# Minibinder design against a helical patch of Hsp15

This site on the heat shock protein Hsp15, from Alphaproteobacteria, poses a problem of mixed chemistry. A small nonpolar patch of proline, alanine and leucine lies along a helix, bordered by polar groups and by charges of both signs. A binder has to cover the patch while accommodating neighbors that would otherwise be surrounded by water.

Target sequence: MAEERQRIDKWLWFARVVKTRPLAQALAESGKVRVNGRKIDAAAQPVRIGDVLTIGIAGRVRILEVAGFAERRGSHPEAIRLYVDRSPTPEPAPEDEES

Starting minibinder, 94 residues: SESERYRALLSEDELDELIVAIYLIILASGEEGVERALDKAVNAFRRVMRKRGLSYEAVMKAVYYSMIAEIGGEDKEMERKIAKYLERLRRRIQ

In silico complex, binder last:
Amino acid sequence: MAEERQRIDKWLWFARVVKTRPLAQALAESGKVRVNGRKIDAAAQPVRIGDVLTIGIAGRVRILEVAGFAERRGSHPEAIRLYVDRSPTPEPAPEDEES
Amino acid sequence: SESERYRALLSEDELDELIVAIYLIILASGEEGVERALDKAVNAFRRVMRKRGLSYEAVMKAVYYSMIAEIGGEDKEMERKIAKYLERLRRRIQ
Repeated sequence: MAEERQRIDKWLWFARVVKTRPLAQALAESGKVRVNGRKIDAAAQPVRIGDVLTIGIAGRVRILEVAGFAERRGSHPEAIRLYVDRSPTPEPAPEDEES
Repeated sequence: SESERYRALLSEDELDELIVAIYLIILASGEEGVERALDKAVNAFRRVMRKRGLSYEAVMKAVYYSMIAEIGGEDKEMERKIAKYLERLRRRIQ
């Protein structure tokens, strides 16, 4: 199997899960992220296509399945292609907005 | 500018480390979690202050201006939390 992985802090940043690069690192280190059910605490933790991330921020849970990788933080439409949103309280995807 | 002047006092690695420490406080759960994150942040700030021979105010402004520049004025709640925890950190360092 070709090993295609990306550090979770880079992935979170490129997928626009958070607004700033240091926040992506902090989130990955915070104990609020699980990969395939296992809590992680390292920003360098690799993720692969198909991994399911559970992210608890601001009293909400997001569940994102990794669907792709990027080499940079691109546009919002490019970012949403990096995951499939499986969150338990689905909201309309804000295709042209950012929080 | 004042922002650029203060941010130049620290390397990018130092700024990243301190900024991450502040975000870890913001992300912490419960009073115990916040206290642990604050303790780690105090240690990180003191280490940089000692290494560079800088006051807390100089290091704090470098961190503050760096974080605010990244946010771009688009998240006032986050700005408020940053200021809140930098003030709590000041009280613990001083």

The complexes described here are modeled, and every binding outcome is a prediction drawn from them, not a measurement.

In the starting model, binder helix 2 lays Ile19, Val20, Tyr23, Leu24 and Leu27 along the target helix, while Glu70 of helix 4 meets target Pro22. Binder Asp16 and Asp75 form salt bridges with target Arg21 and Lys19, respectively, and binder Ser29 hydrogen-bonds to target Lys32. Each mutant is compared with its parent, the best design up to that point.

## The middle of helix 2 and the helix 4 flank

With Leu24 to Pro, the binder's predicted association with the target deteriorates sharply. The leucine, in helix 2, rests against target Ala26, Glu29 and Ser30, whereas the mutant cannot be placed reliably. Proline lacks a backbone amide hydrogen and probably disturbs the main binding helix.

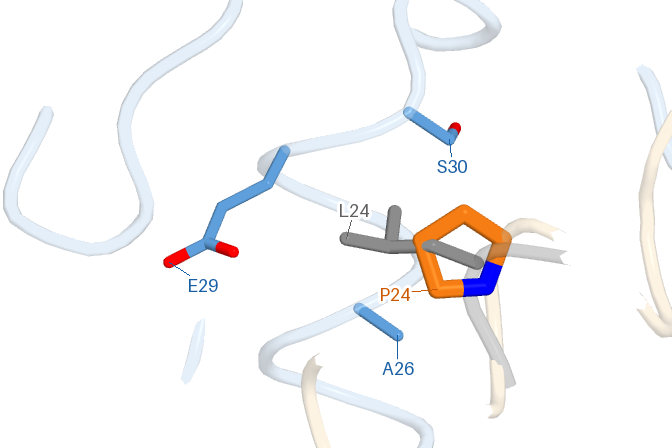
Leu24 to Pro is overlaid on the parent's pose near target Ala26, Glu29 and Ser30, with the old side chain gray, the new one orange and target residues blue. Here and below, any dashes link polar atoms that lie close in one sampled model; a bond that most other predictions lack is treated as absent in the text.

Val20 to Phe appears detrimental to predicted binding. This helix 2 valine sits among target Pro22, Gln25 and Ala26. The mutant has no dependable pose, but an aromatic ring is plausibly too large for that space.

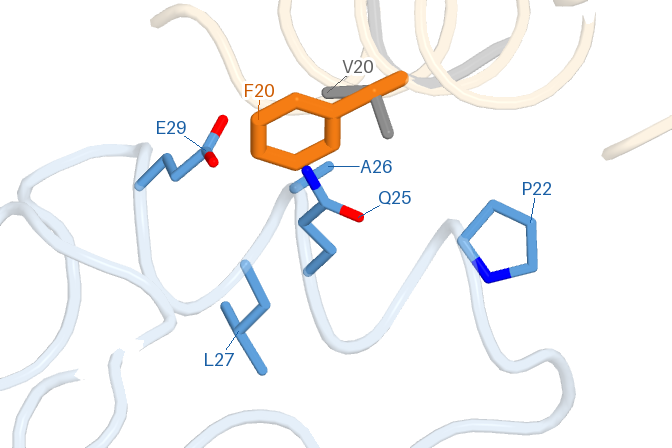
Val20 to Phe is overlaid on the parent's pose near target Pro22, Gln25, Ala26, Leu27 and Glu29.

With Glu70 to Lys, the binder's modeled hold on the target loosens greatly. The glutamate lies against target Pro22, and the lysine's contacts are uncertain. Reversing the charge may be costly near target Lys19 and Arg21, both positive.

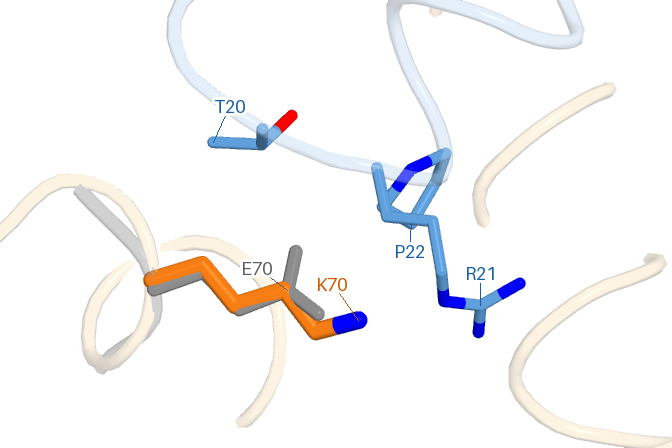
Glu70 to Lys is overlaid on the parent's pose near target Thr20, Arg21 and Pro22.

Val20 to Leu is worth a look because it severely impairs predicted binding. Valine's fit against target Pro22, Gln25 and Ala26 gives way to an unsettled complex. Leucine is also nonpolar, so size and shape seem to matter here.

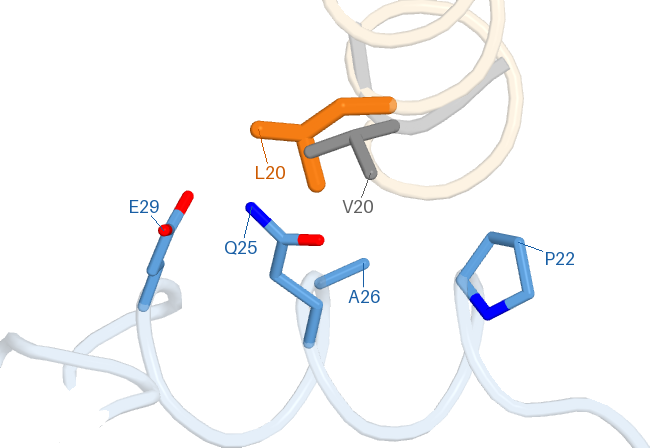
Val20 to Leu is shown with target Pro22, Gln25, Ala26 and Glu29.

## The loops and neighboring helix positions

Glu74 to Tyr takes computed binding down relative to the parent. This binder loop residue only grazes target Lys19, and the mutant has no trustworthy placement. So faint a contact does not explain the loss.

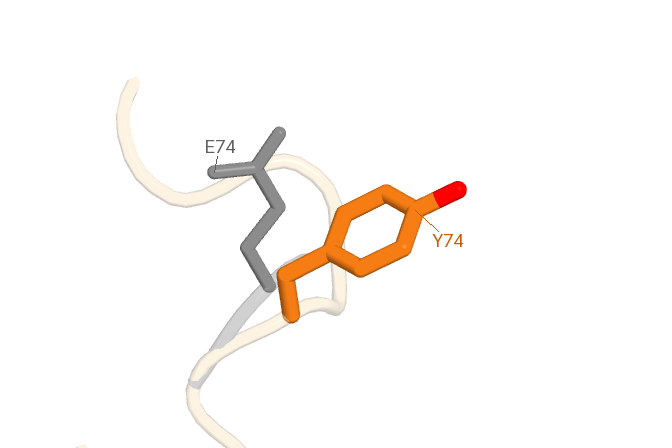
Glu74 to Tyr is overlaid on the parent's pose, with no target residue close enough to draw.

Taken on its own, Leu24 to Tyr appears to disfavor binding in the model. No clear arrangement replaces leucine's packing against target Ala26, Glu29 and Ser30. A rigid ring may fit poorly where the patch meets its polar border.

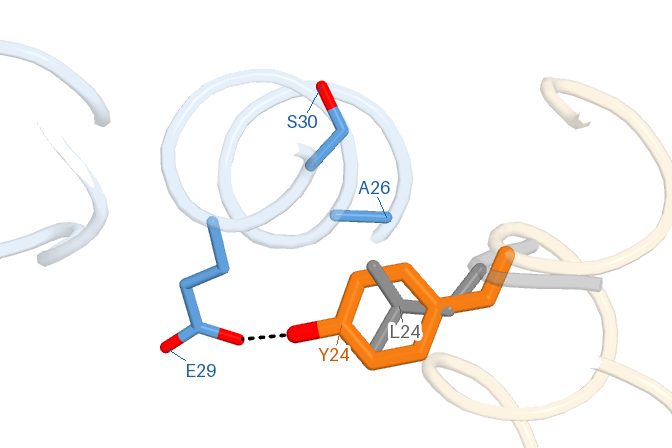
Leu24 to Tyr is shown with target Ala26, Glu29 and Ser30.

With Glu70 to Leu, the computed association deteriorates markedly. Leucine might seem a natural partner for target Pro22, which the glutamate touches, yet the mutant finds no convincing pose. The acidic group may contribute more than that packing suggests.

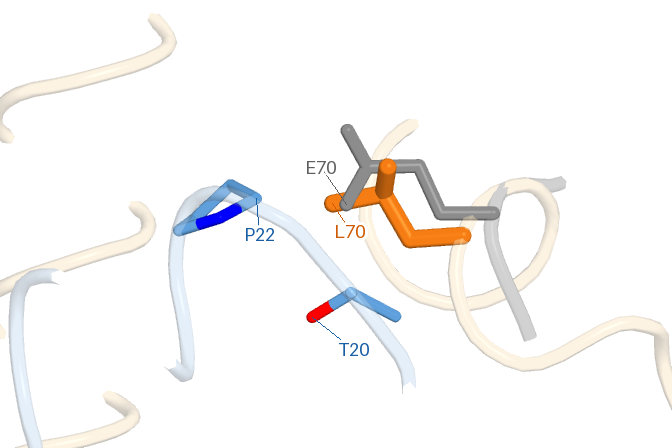
Glu70 to Leu is overlaid on the parent's pose near target Thr20 and Pro22.

Ser29 to Leu appears harmful to predicted binding. The serine, in the loop after helix 2, hydrogen-bonds to target Lys32. The mutant's placement is uncertain, but a leucine side chain cannot make that bond, which may account for the loss.

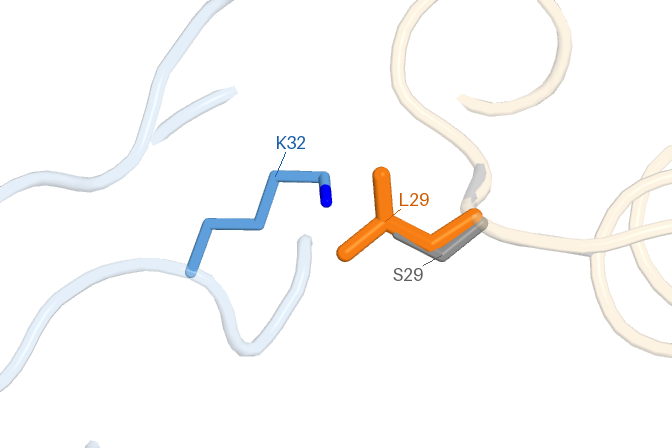
Ser29 to Leu is overlaid on the parent's pose near target Lys32.

With Asp75 to Ser, the binder's predicted hold becomes much looser. The loop aspartate pairs with target Lys19, while the mutant yields no reliable complex. Serine is shorter and neutral, so lost charge attraction is a likely cause.

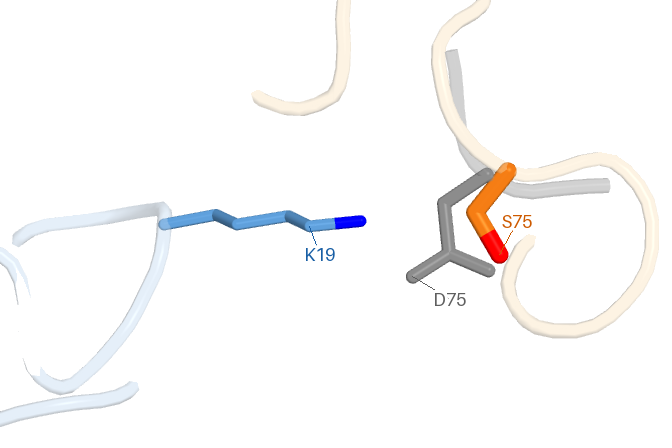
Asp75 to Ser is overlaid on the parent's pose near target Lys19.

## Along the target helix

Leu27 to Tyr on the binder merits attention because it greatly impairs modeled binding. This helix 2 leucine nestles against the target's Ala26, Leu27 and Ser30. Tyrosine's contacts cannot be assigned, though its bulk and hydroxyl may both be awkward on this mostly nonpolar surface.

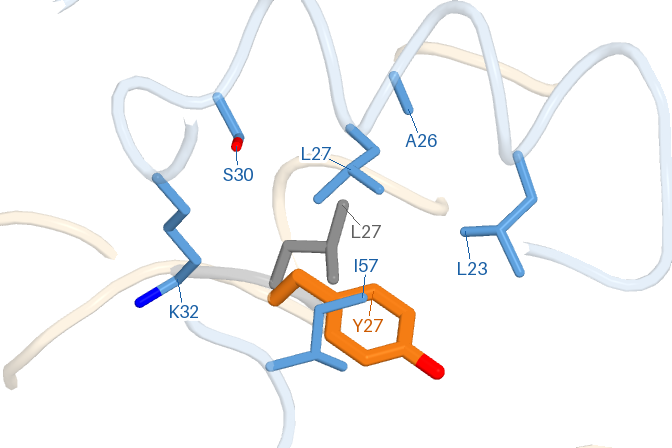
Binder Leu27 to Tyr is overlaid on the parent's pose near target Leu23, Ala26, Leu27, Ser30, Lys32 and Ile57.

Glu70 to Trp puts predicted binding far below the parent's. The glutamate's contact with target Pro22 has no dependable counterpart in the mutant. Crowding is possible, but tryptophan also shares the loss of negative charge with lysine and leucine.

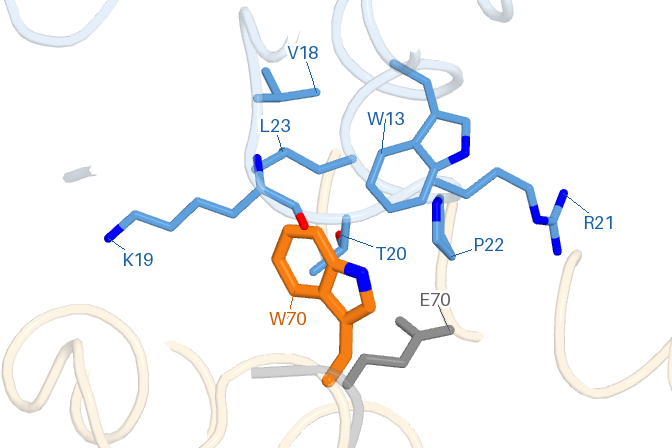
Glu70 to Trp is overlaid on the parent's pose near target Trp13 and Val18 through Leu23.

Taken on its own, Leu24 to Lys appears to favor predicted binding. Lysine keeps leucine's packing against target Ala26 and Glu29, gives up Ser30 and adds a salt bridge to Glu29. Binder Leu27 also gains contact with target Leu23. Lysine probably suits this border because its flexible hydrocarbon stem covers the surface while its tip meets the acid. This mutant replaces the starting design as parent.

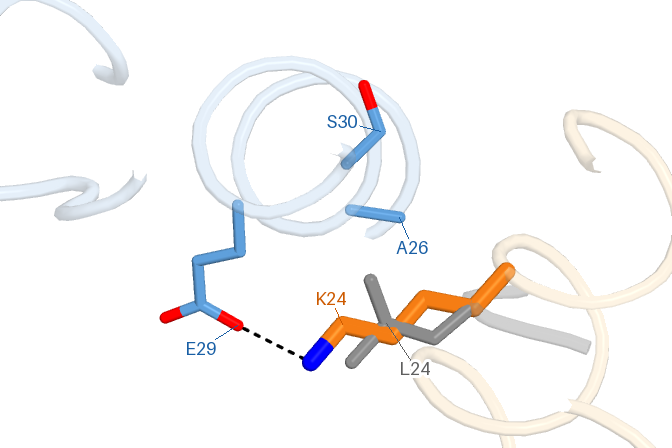
Leu24 to Lys is shown with target Ala26, Glu29 and Ser30.

## Around target Pro22 and the preceding loop

With Glu74 to Phe, the modeled association deteriorates steeply. The loop glutamate merely brushes target Lys19, and the mutant's pose is uncertain, so contacts again offer little explanation. Both aromatic mutations here remove a negative charge, which could weaken longer-range attraction.

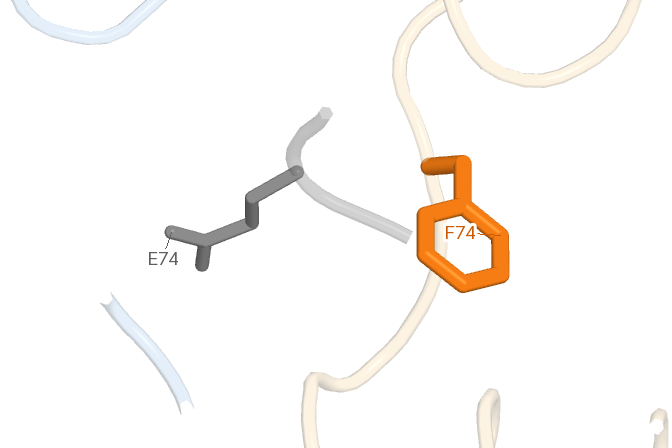
Glu74 to Phe is overlaid on the parent's pose, with no target residue close enough to draw.

Asp16 to His appears strongly beneficial to predicted binding. In the current parent, this helix 2 aspartate only skims target Pro22, without the Arg21 salt bridge of the starting model. Histidine lies against target Arg21 and Pro22 and hydrogen-bonds to Gln25. Its ring offers both a flat packing surface and polar nitrogens, which likely suits this mixed spot. His16 is carried forward with Lys24.

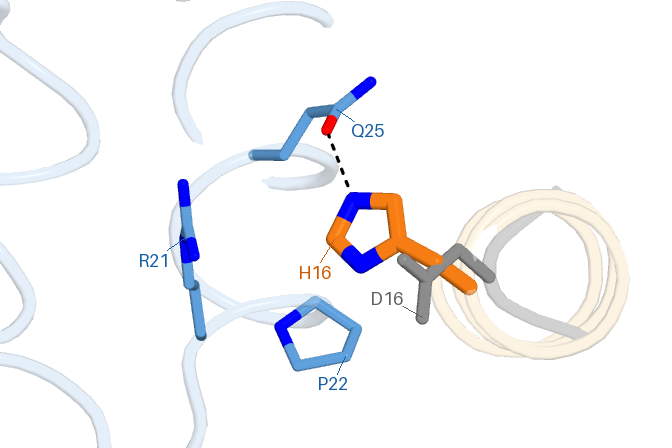
Asp16 to His is shown with target Arg21, Pro22 and Gln25.

With Glu70 to Asp, the binder's computed hold loosens. In this parent the glutamate touches target Thr20 and Pro22, but aspartate reaches only Thr20. The charge is unchanged, so length seems to matter as well, and Glu70 stays.

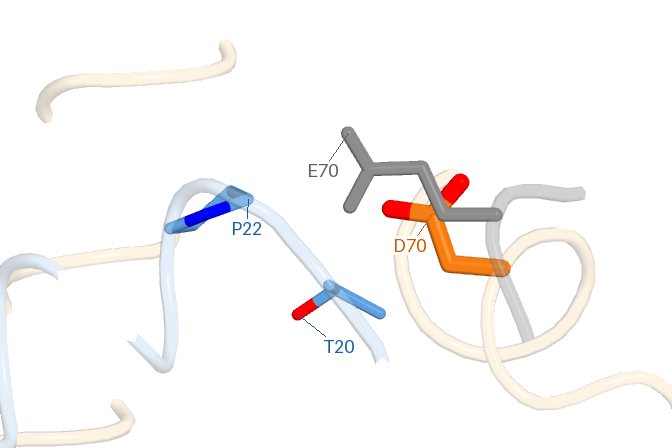
Glu70 to Asp is shown with target Thr20 and Pro22.

Ile19 to Ser is worth a look because it improves predicted binding. Both side chains contact target Pro22 from helix 2, but in the mutant, binder Tyr23 gains a hydrogen bond to target Thr20. The smaller residue may give the tyrosine, one helical turn away, room to settle. Ser19 is kept.

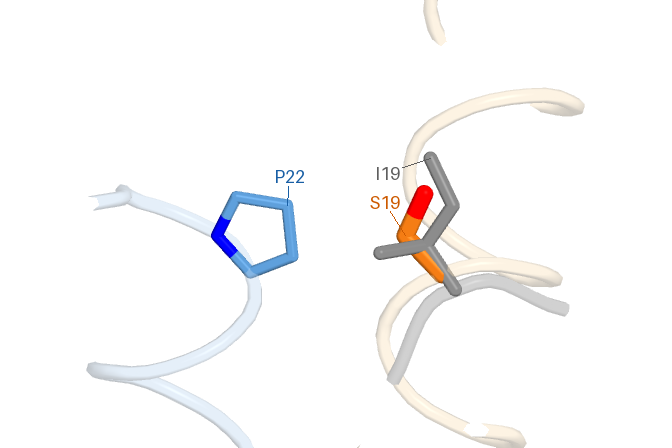
Ile19 to Ser is shown with target Pro22.

## The whole interface

The best design overall combines Leu24 to Lys, Asp16 to His and Ile19 to Ser. Its predicted binding is far better than the starting design's, and its interface is modeled with confidence.

Final sequence: SESERYRALLSEDELHELSVAIYKIILASGEEGVERALDKAVNAFRRVMRKRGLSYEAVMKAVYYSMIAEIGGEDKEMERKIAKYLERLRRRIQ

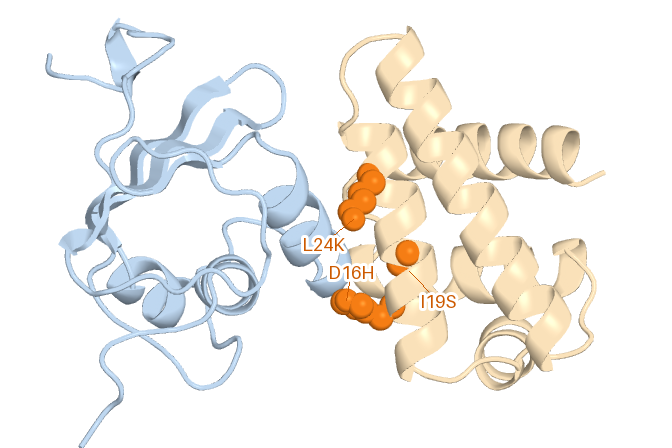
The whole final complex shows the target in pale blue and the binder in pale orange, with side chains that differ from the start as orange spheres.

The predictions favor a binder helix with a closely fitted nonpolar center. That means compact Val20 against target Pro22, Gln25 and Ala26, and aliphatic Leu27 against the target's Leu23, Ala26 and Leu27. Binder Tyr23, which no mutant tests, covers target Pro22 and Leu23 and bonds to Thr20.

At the border, they favor side chains that both pack and make polar contacts: His16 toward target Arg21, Pro22 and Gln25, and Lys24 toward target Glu29. Serine is preferred to isoleucine at binder position 19, and to leucine at 29, where it bonds to target Lys32. Binder position 70 does best with the charge and reach of glutamate. The binder's Glu74 and Asp75 also seem worth keeping, although neither is among the final model's main contacts.

The predictions argue against proline within the binding helix, larger side chains at binder positions 20 and 27, aromatic rings at 24 and 74, and removal of the acids at 70, 74 and 75.